The target is methylated-DNA--protein-cysteine methyltransferase from Alphaproteobacteria.

Target sequence: MSQLSLHSPLGPLTLSEDEGAIVALDWGWGRDQSETPLLVRARDMLERYFDGEAENFDLPLAPFGTAYRQRVWSALRDIPYGSTTNYKKLAEIAGGSARSIGGAMATNPIPILIPCHRVLGSRGLGGYSGEGGLDDKEFLLGLEQQRHEA

Starting nanobody (both chains are numbered sequentially): QVQLVESGGGLVQAGGSLRLSCAASGRTFRTVFIGWFRQAPGKEREFVAAILWRAGDTYYADSVKGRFTISRDNAKNTVYLQMNSLKPEDTAVYYCAALNRVRGITDPEKYNYWGQGTQVTVSS

Modelled complex:
């Protein structure tokens, strides 16, 4: 397993790769640094994203989880940059309920690249599993909304 | 637009200390780093220190490591540069600057907004 860290407005982030796919994004600076082609590409995409550019993150991702959670994460990847959805619509696509969707989002191993921040609750932001919680979600949504809507 | 106003410069004897302030105002949402640069007469602006605006992580030029500390007061939208053990070669105009990018913290050409500068003079 290889790692590469980057700076972000949310603090340091670390990408992890295994067998040619991204498997994790964590807060904090990693102990190991390896500039594999995939990790460099993913870092460059994230840096452009944080600089305000629309990024689709067309990357091989291999999040570990149950078959259901993988369906939820796959559906999350289809939410475009600058767009949002809600728990009900996501449940219609992936199955389950708002509660089971929330559980899948809380366990998202590759936040940002799997854009759970784009899913809103019925009366507000809902939750967010990133280190800064709802403040990070609000930042990510603001970044995607303010910078391209001119 | 981000507006940056430096203060706290002055004359100090070698071995002494000064604290510079950089008050930030305006639309700071896109700000990633606040950095300090300095420019001695006849020289290019050189990187001194930077802080992640939101997260607070800090970075220093080798020439000031261990002597200078950058910090931030979230309530005042103000960044500080505490300068200890000052040397005559620290004499310069010190500039505060804001960077909207995640890379290029040491490159003055990447910074989007600049303060007017504050003079620091270290006498022997």
């Amino acid at each position: 397993m290889s790692q590469l860290s980057l700076h972000s407005p949310l603090g340091p982030l670390t990408l992890s790769e295994d067998e040619g796919a991204i498997v994790a994004l964590d807060w904090g600076w990693g102990r190991d640094q390896s500039e594999t082609p995939l990790l460099v590409r993913a870092r460059d995409m994230l840096e452009r994203y944080f600089d305000g550019e629309a990024e689709n993150f067309d990357l091989p991702l291999a999040p570990f989880g149950t078959a259901y959670r993988q369906r939820v994460w796959s559906a999350l990847r289809d939410i475009p940059y600058g767009s949002t959805t809600n728990y009900k619509k996501l449940a219609e696509i992936a199955g389950g309920s708002a509660r089971s969707i929330g559980g899948a989002m809380a366990t998202n191993p590759i936040p940002i690249l799997i854009p759970c921040h784009r899913v809103l609750g019925s009366r507000g932001l809902g939750g967010y599993s990133g280190e800064g919680g709802l403040d990070d979600k609000e930042f990510l949504l603001g970044l995607e909304q303010q910078r391209h809507e001119a | 637009q981000v507006q940056l106003v430096e203060s706290g410069g002055g004359l100090v004897q070698a071995g002494g200390s000064l604290r510079l302030s950089c008050a930030a105002s305006g639309r700071t949402f896109r700000t990633v780093f606040i950095g300090w640069f300095r420019q001695a007469p006849g020289k290019e602006r050189e990187f001194v220190a930077a802080i992640l605006w939101r997260a607070g992580d800090t970075y220093y030029a080798d020439s000031v490591k261990g002597r200078f500390t950058i910090s931030r007061d979230n309530a005042k939208n103000t960044v500080y540069l505490q300068m200890n053990s000052l040397k005559p070669e620290d004499t310069a105009v010190y500039y505060c600057a804001a960077l909207n990018r995640v890379r290029g913290i040491t490159d003055p050409e990447k910074y989007n907004y600049w303060g007017q500068g504050t003079q620091v003079t270290v006498s022997s």

Every structure and effect on binding described here was computed from a prediction of the complex, not measured.

The first variant combined R27N in CDR1 with N100H in CDR3 and was a far better predicted binder. The starting nanobody could not be placed reliably on the target, whereas this one could. Its Asn27 made no consistent contact and His100 only grazed the target's Asp51, so direct contacts did not explain the gain. Both mutations were kept as the running best.

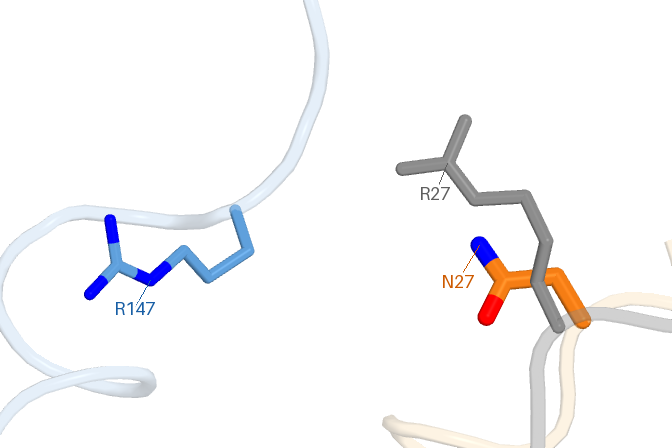
R27N is shown near target Arg147, with the old side chain gray, the new one orange and target residues blue. Here and below, any dashes link polar atoms that lie close in one sampled model; the text counts only contacts that most of the models share.

R101N, in CDR3, gave a poorer predicted binder. Arginine and asparagine alike only brushed the target's Asp51, leaving the decline unexplained. Arg101 stayed.

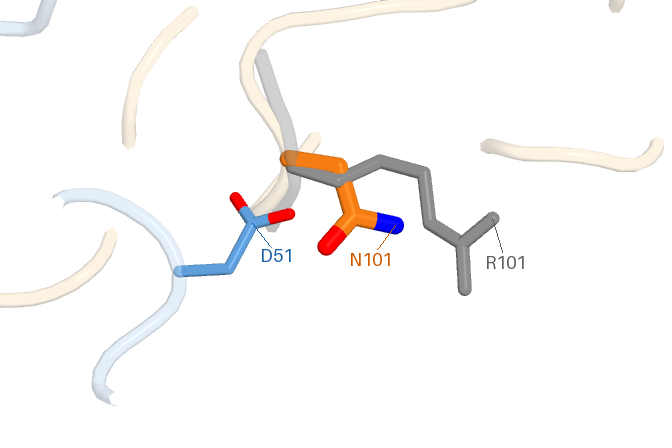
R101N is shown with target Asp51.

With D57K and Y59N in CDR2, the nanobody was a far poorer predicted binder. In the running best, Asp57 lay against the target's Pro12, while Tyr59 both rested on and hydrogen-bonded to the target's His7. The variant had no dependable placement. Reversing a charge and removing an aromatic ring could each have disturbed this patch, and both mutations were dropped.

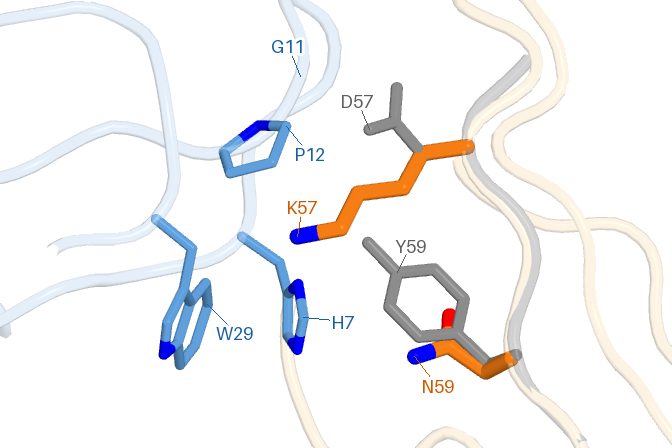
D57K and Y59N are laid onto the earlier design's pose, with target His7, Gly11, Pro12 and Trp29.

Pairing F33L in CDR1 with L52N in CDR2 produced a better predicted binder. Leu33 lost the contact Phe33 had made with the target's His7, although the binder's Ile105 now leaned on that histidine. Position 52 traded packing against the target's Gly11 for a hydrogen bond to the backbone of Ser8. An amide suits exposed loop backbone, which may explain the gain, but neither mutation was tested alone. Both entered the running best.

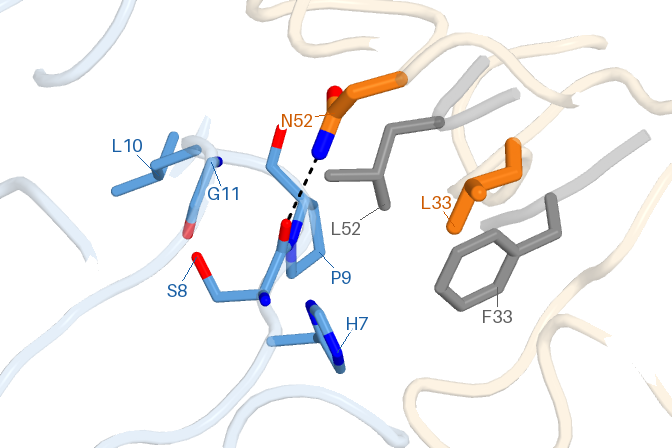
L52N and F33L are shown with target residues His7 through Gly11.

A better predicted binder came from N112S in CDR3. Neither side chain had a lasting contact with the target, but the binder's Arg30 gained one with the target's His148. The effect was presumably indirect, perhaps through loop shape. Ser112 was carried forward.

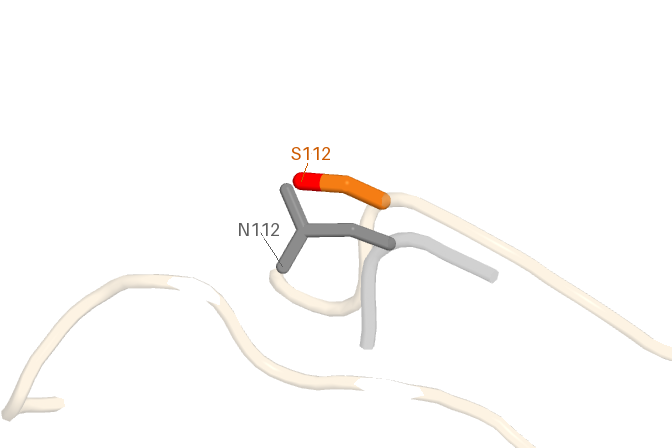
N112S is shown with no target residue close enough to draw.

The CDR2 mutations N52S and R54K made a far poorer predicted binder. Before them, Asn52 bonded to the backbone of the target's Ser8, and Arg54 lay against its Pro9 and Phe139. Afterwards, the model could not settle on a pose. Serine has less reach than asparagine, and lysine lacks arginine's flat guanidinium group, so either swap may have mattered. Neither was kept.

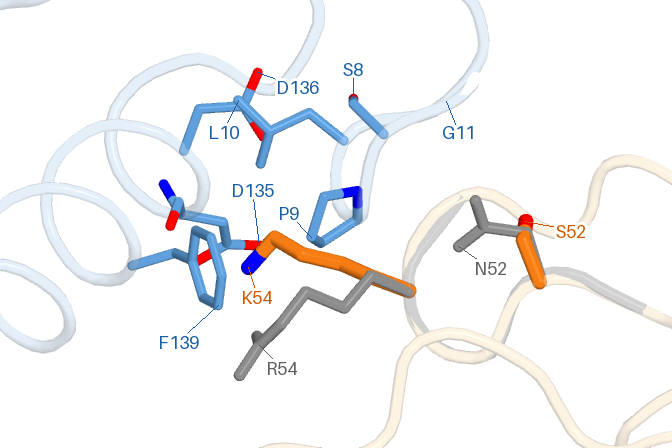
R54K and N52S are laid onto the earlier design's pose, with target Ser8 through Gly11, Asp135, Asp136 and Phe139.

Next came L33F in CDR1 with R101T in CDR3, a better predicted binder. The restored Phe33 again met the target's His7, and the binder's Ala55 gained contact with the target's Leu10. Thr101, like the arginine before it, only skimmed the target's Asp51. Ring-to-ring packing is a plausible source of the gain, though a contribution from threonine could not be excluded. This variant became the running best.

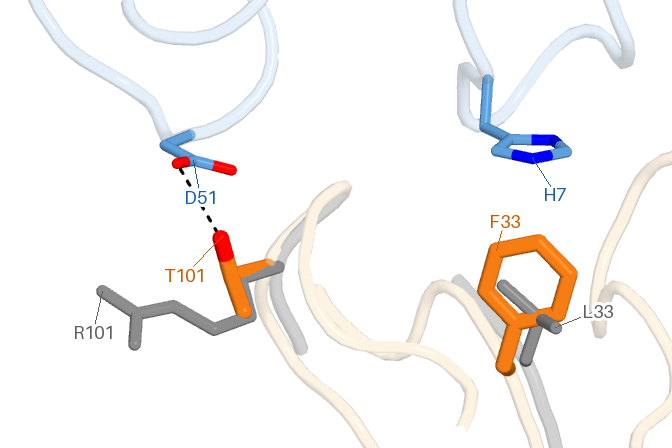
R101T and L33F are shown with target His7 and Asp51.

N27F in CDR1 yielded a poorer predicted binder. Asn27 had lightly touched the target's His148 and Glu149, whereas the phenylalanine found no regular partner. The binder's Phe29, Arg54 and Val102 picked up contacts with the target's Gln146, Asp135 backbone and Ser8, respectively. However, Arg30 came away from the target's Leu143, and Arg54 from its Pro9. The lost packing may have outweighed the additions, and Asn27 stayed.

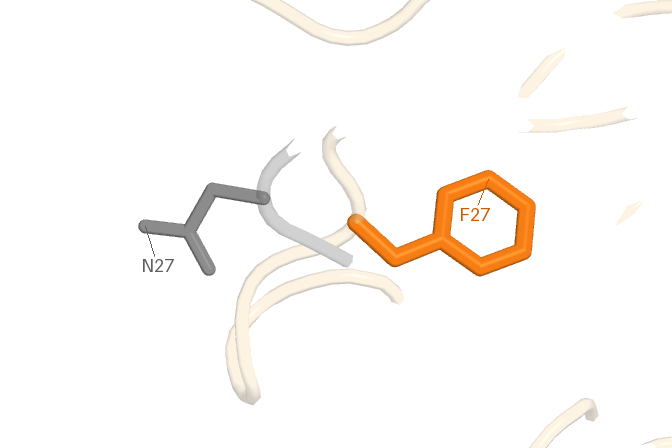
N27F is shown with the old binder laid onto the new pose and no target residue close enough to draw.

The CDR3 variant T101I was about as good a predicted binder as the running best. Isoleucine sat more fully against the target's Asp51 than threonine had, but a hydrocarbon probably offers little to a carboxylate. Thr101 was retained.

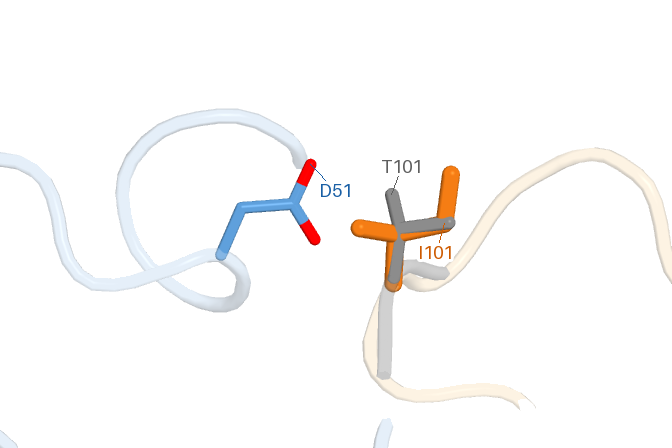
T101I is shown with target Asp51.

Combining F29Q in CDR1 with V102I in CDR3 gave a far poorer predicted binder. Phe29 had nestled among the target's Phe139, Gly142, Leu143 and Arg147; Gln29 held none of these, and neighbouring Arg30 lost the target's Leu143 and His148. Val102 had fitted against the target's Pro9, Glu47 and Phe50, with its backbone hydrogen-bonded to Asp51. Ile102 kept that packing and extended it to His7 and Ser8, but lost the hydrogen bond. The binder's Arg54 gained a bond to the target's Asp135 backbone and a salt bridge with Asp136, apparently too little to compensate. Both mutations were discarded.

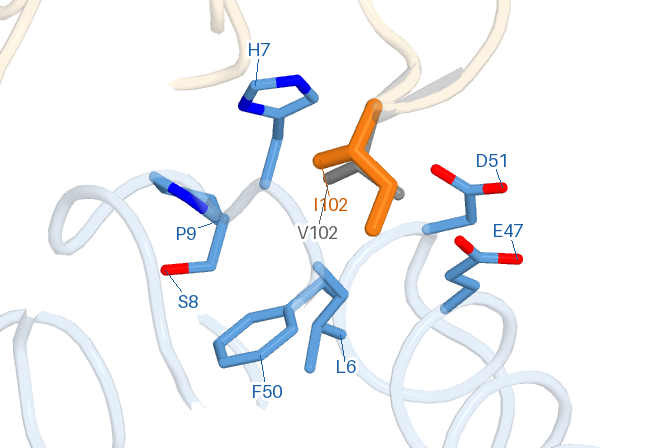
V102I is shown with target Leu6 through Pro9, Glu47, Phe50 and Asp51.

The variant carrying R30Y in CDR1 and Y59R in CDR2 was a poorer predicted binder. Tyr30 hydrogen-bonded to the target's Gln146 in place of arginine's packing against Leu143 and His148. Arg59 scarcely reached the target's His7, where tyrosine had supplied both a ring and a hydrogen bond. Either loss could have been responsible, and the running best stood.

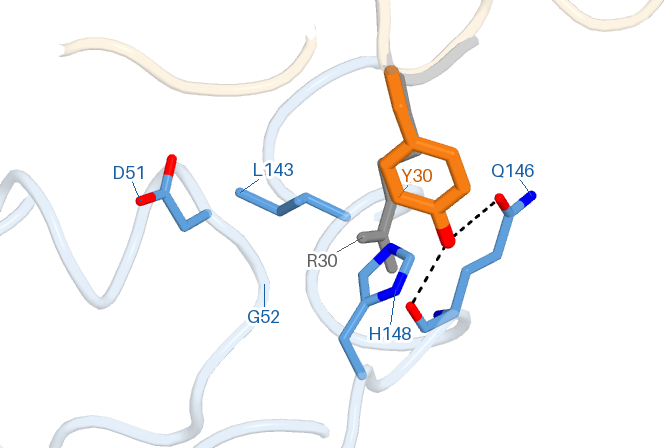
R30Y is shown with target Asp51, Gly52, Leu143, Gln146 and His148.

On its own, F29Q made a poorer predicted binder. Glutamine again failed to hold the patch around the target's Phe139 and Leu143, and the binder's Arg30 again lost its packing. Arg54 left the target's Pro9 and engaged the Asp135 backbone and Asp136. This largely nonpolar patch seems to favor a hydrophobic ring over an amide. The steeper fall with V102I included suggested that isoleucine had added a cost of its own. Phe29 stayed.

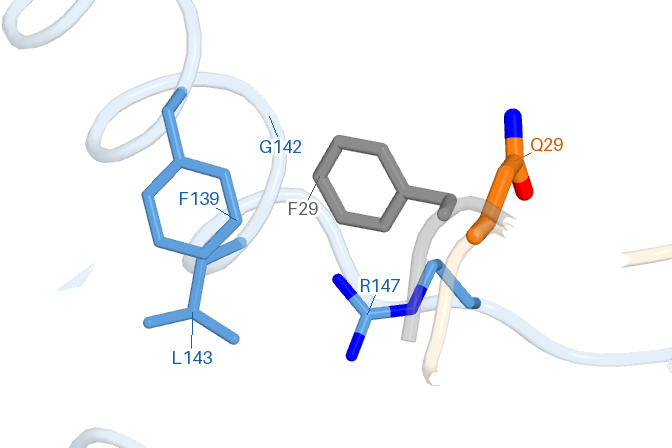
F29Q is shown with target Phe139, Gly142, Leu143 and Arg147.

A far poorer predicted binder resulted from N27R in CDR1 with N52G in CDR2. Arg27 brushed the target's His148 and Glu149 much as asparagine had. Glycine, with no side chain, lost the bond to the target's Ser8 backbone, while the binder's Arg54 gained a salt bridge with the target's Asp136. The missing hydrogen bond is the more visible explanation, but Arg27 could have contributed. Neither mutation was adopted.

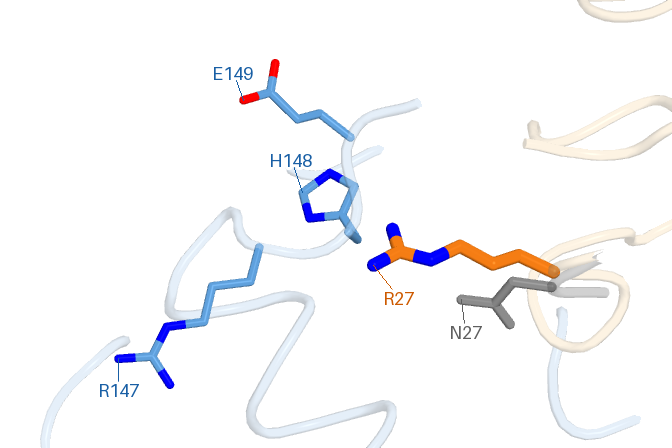
N27R is shown with the old binder laid onto the new pose, beside target Arg147, His148 and Glu149.

N52V in CDR2 and R103K in CDR3 together gave a poorer predicted binder. Val52 lay against the target's Pro9, but its side chain could not hydrogen-bond to Ser8. Lys103 still touched the target's Glu47 yet lacked arginine's salt bridge, a reminder that matching charge does not guarantee matching geometry. The binder's Arg30 also lost the target's His148. These losses could not be weighed separately, and the running best was unchanged.

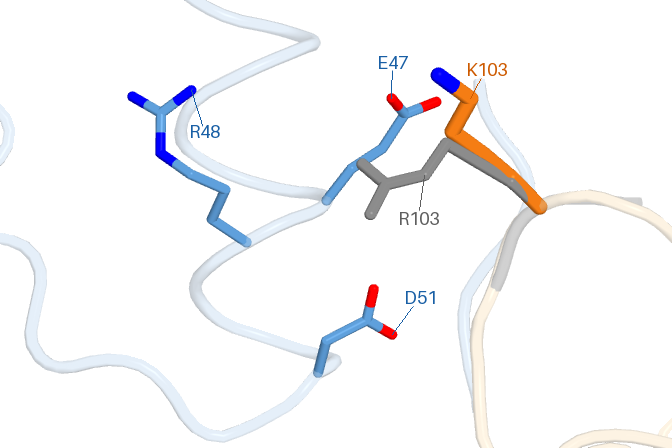
R103K is shown with target Glu47, Arg48 and Asp51.

With histidine introduced in both CDR1 and CDR3, the F29H and V102H variant was a poorer predicted binder. His29 did not hold phenylalanine's patch. His102 hydrogen-bonded to the target's His7 backbone and Asp51 and still touched Glu47, but gave up Pro9 and Phe50. The binder's Arg54 gained polar links to the target's Asp136 and the backbones of Pro9 and Asp135. Meanwhile, Arg30 lost the target's Leu143 and His148, and Val32 lost its Pro9. New polar bonds again appeared unable to replace packing, and both mutations were dropped.

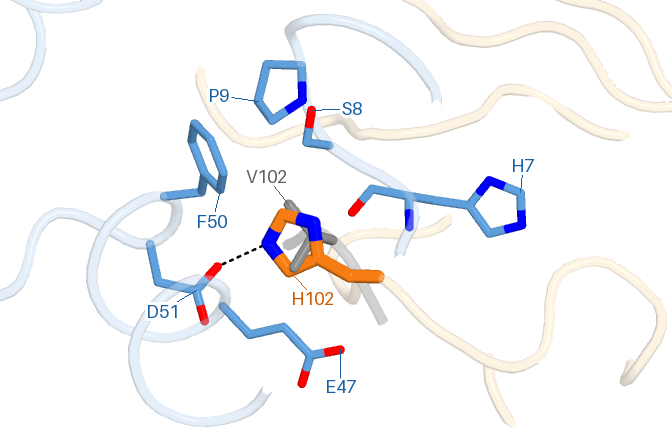
V102H is shown with target His7, Ser8, Pro9, Glu47, Phe50 and Asp51.

The overall best design carried R27N, L52N, N100H, R101T and N112S, with Phe33 restored. It was a far better predicted binder than the start and had a confidently modelled interface.

Final sequence: QVQLVESGGGLVQAGGSLRLSCAASGNTFRTVFIGWFRQAPGKEREFVAAINWRAGDTYYADSVKGRFTISRDNAKNTVYLQMNSLKPEDTAVYYCAALHTVRGITDPEKYSYWGQGTQVTVSS

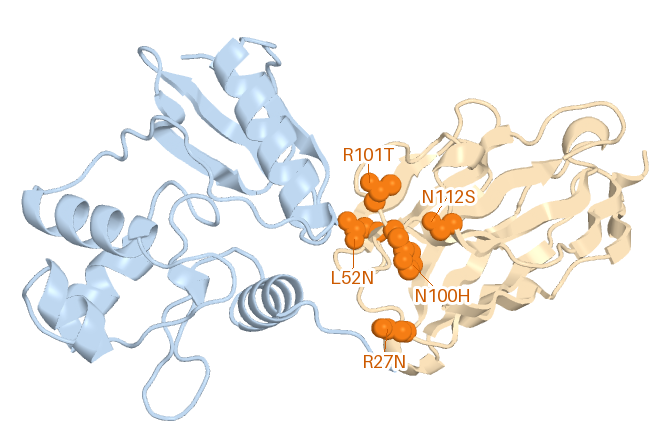
The final complex is shown with the target pale blue, the binder pale orange and side chains that differ from the start as orange spheres.

Against this target, the predictions favored a hydrophobic ring at binder position 29 for the patch around target Phe139 and Leu143, with Arg30 alongside. Around target His7 through Pro12, they favored aromatic Phe33 and Tyr59 and a hydrogen-bonding Asn52, supported by packing from Val32, Arg54, Ala55, Asp57 and Ile105. In CDR3, they favored compact Val102 against target Pro9 and Phe50, with its backbone bonded to Asp51, and Arg103 paired with target Glu47. Apart from Phe29, these preferences rest on combined mutations or modelled contacts alone.

Away from the main contacts, the predictions preferred Asn27 and Ser112 and accepted threonine or isoleucine at 101. They argued against polar replacements for Phe29, larger residues at 102, lysine as a stand-in for arginine at 54 or 103, and trading established packing or the Ser8 backbone bond for extra contacts elsewhere.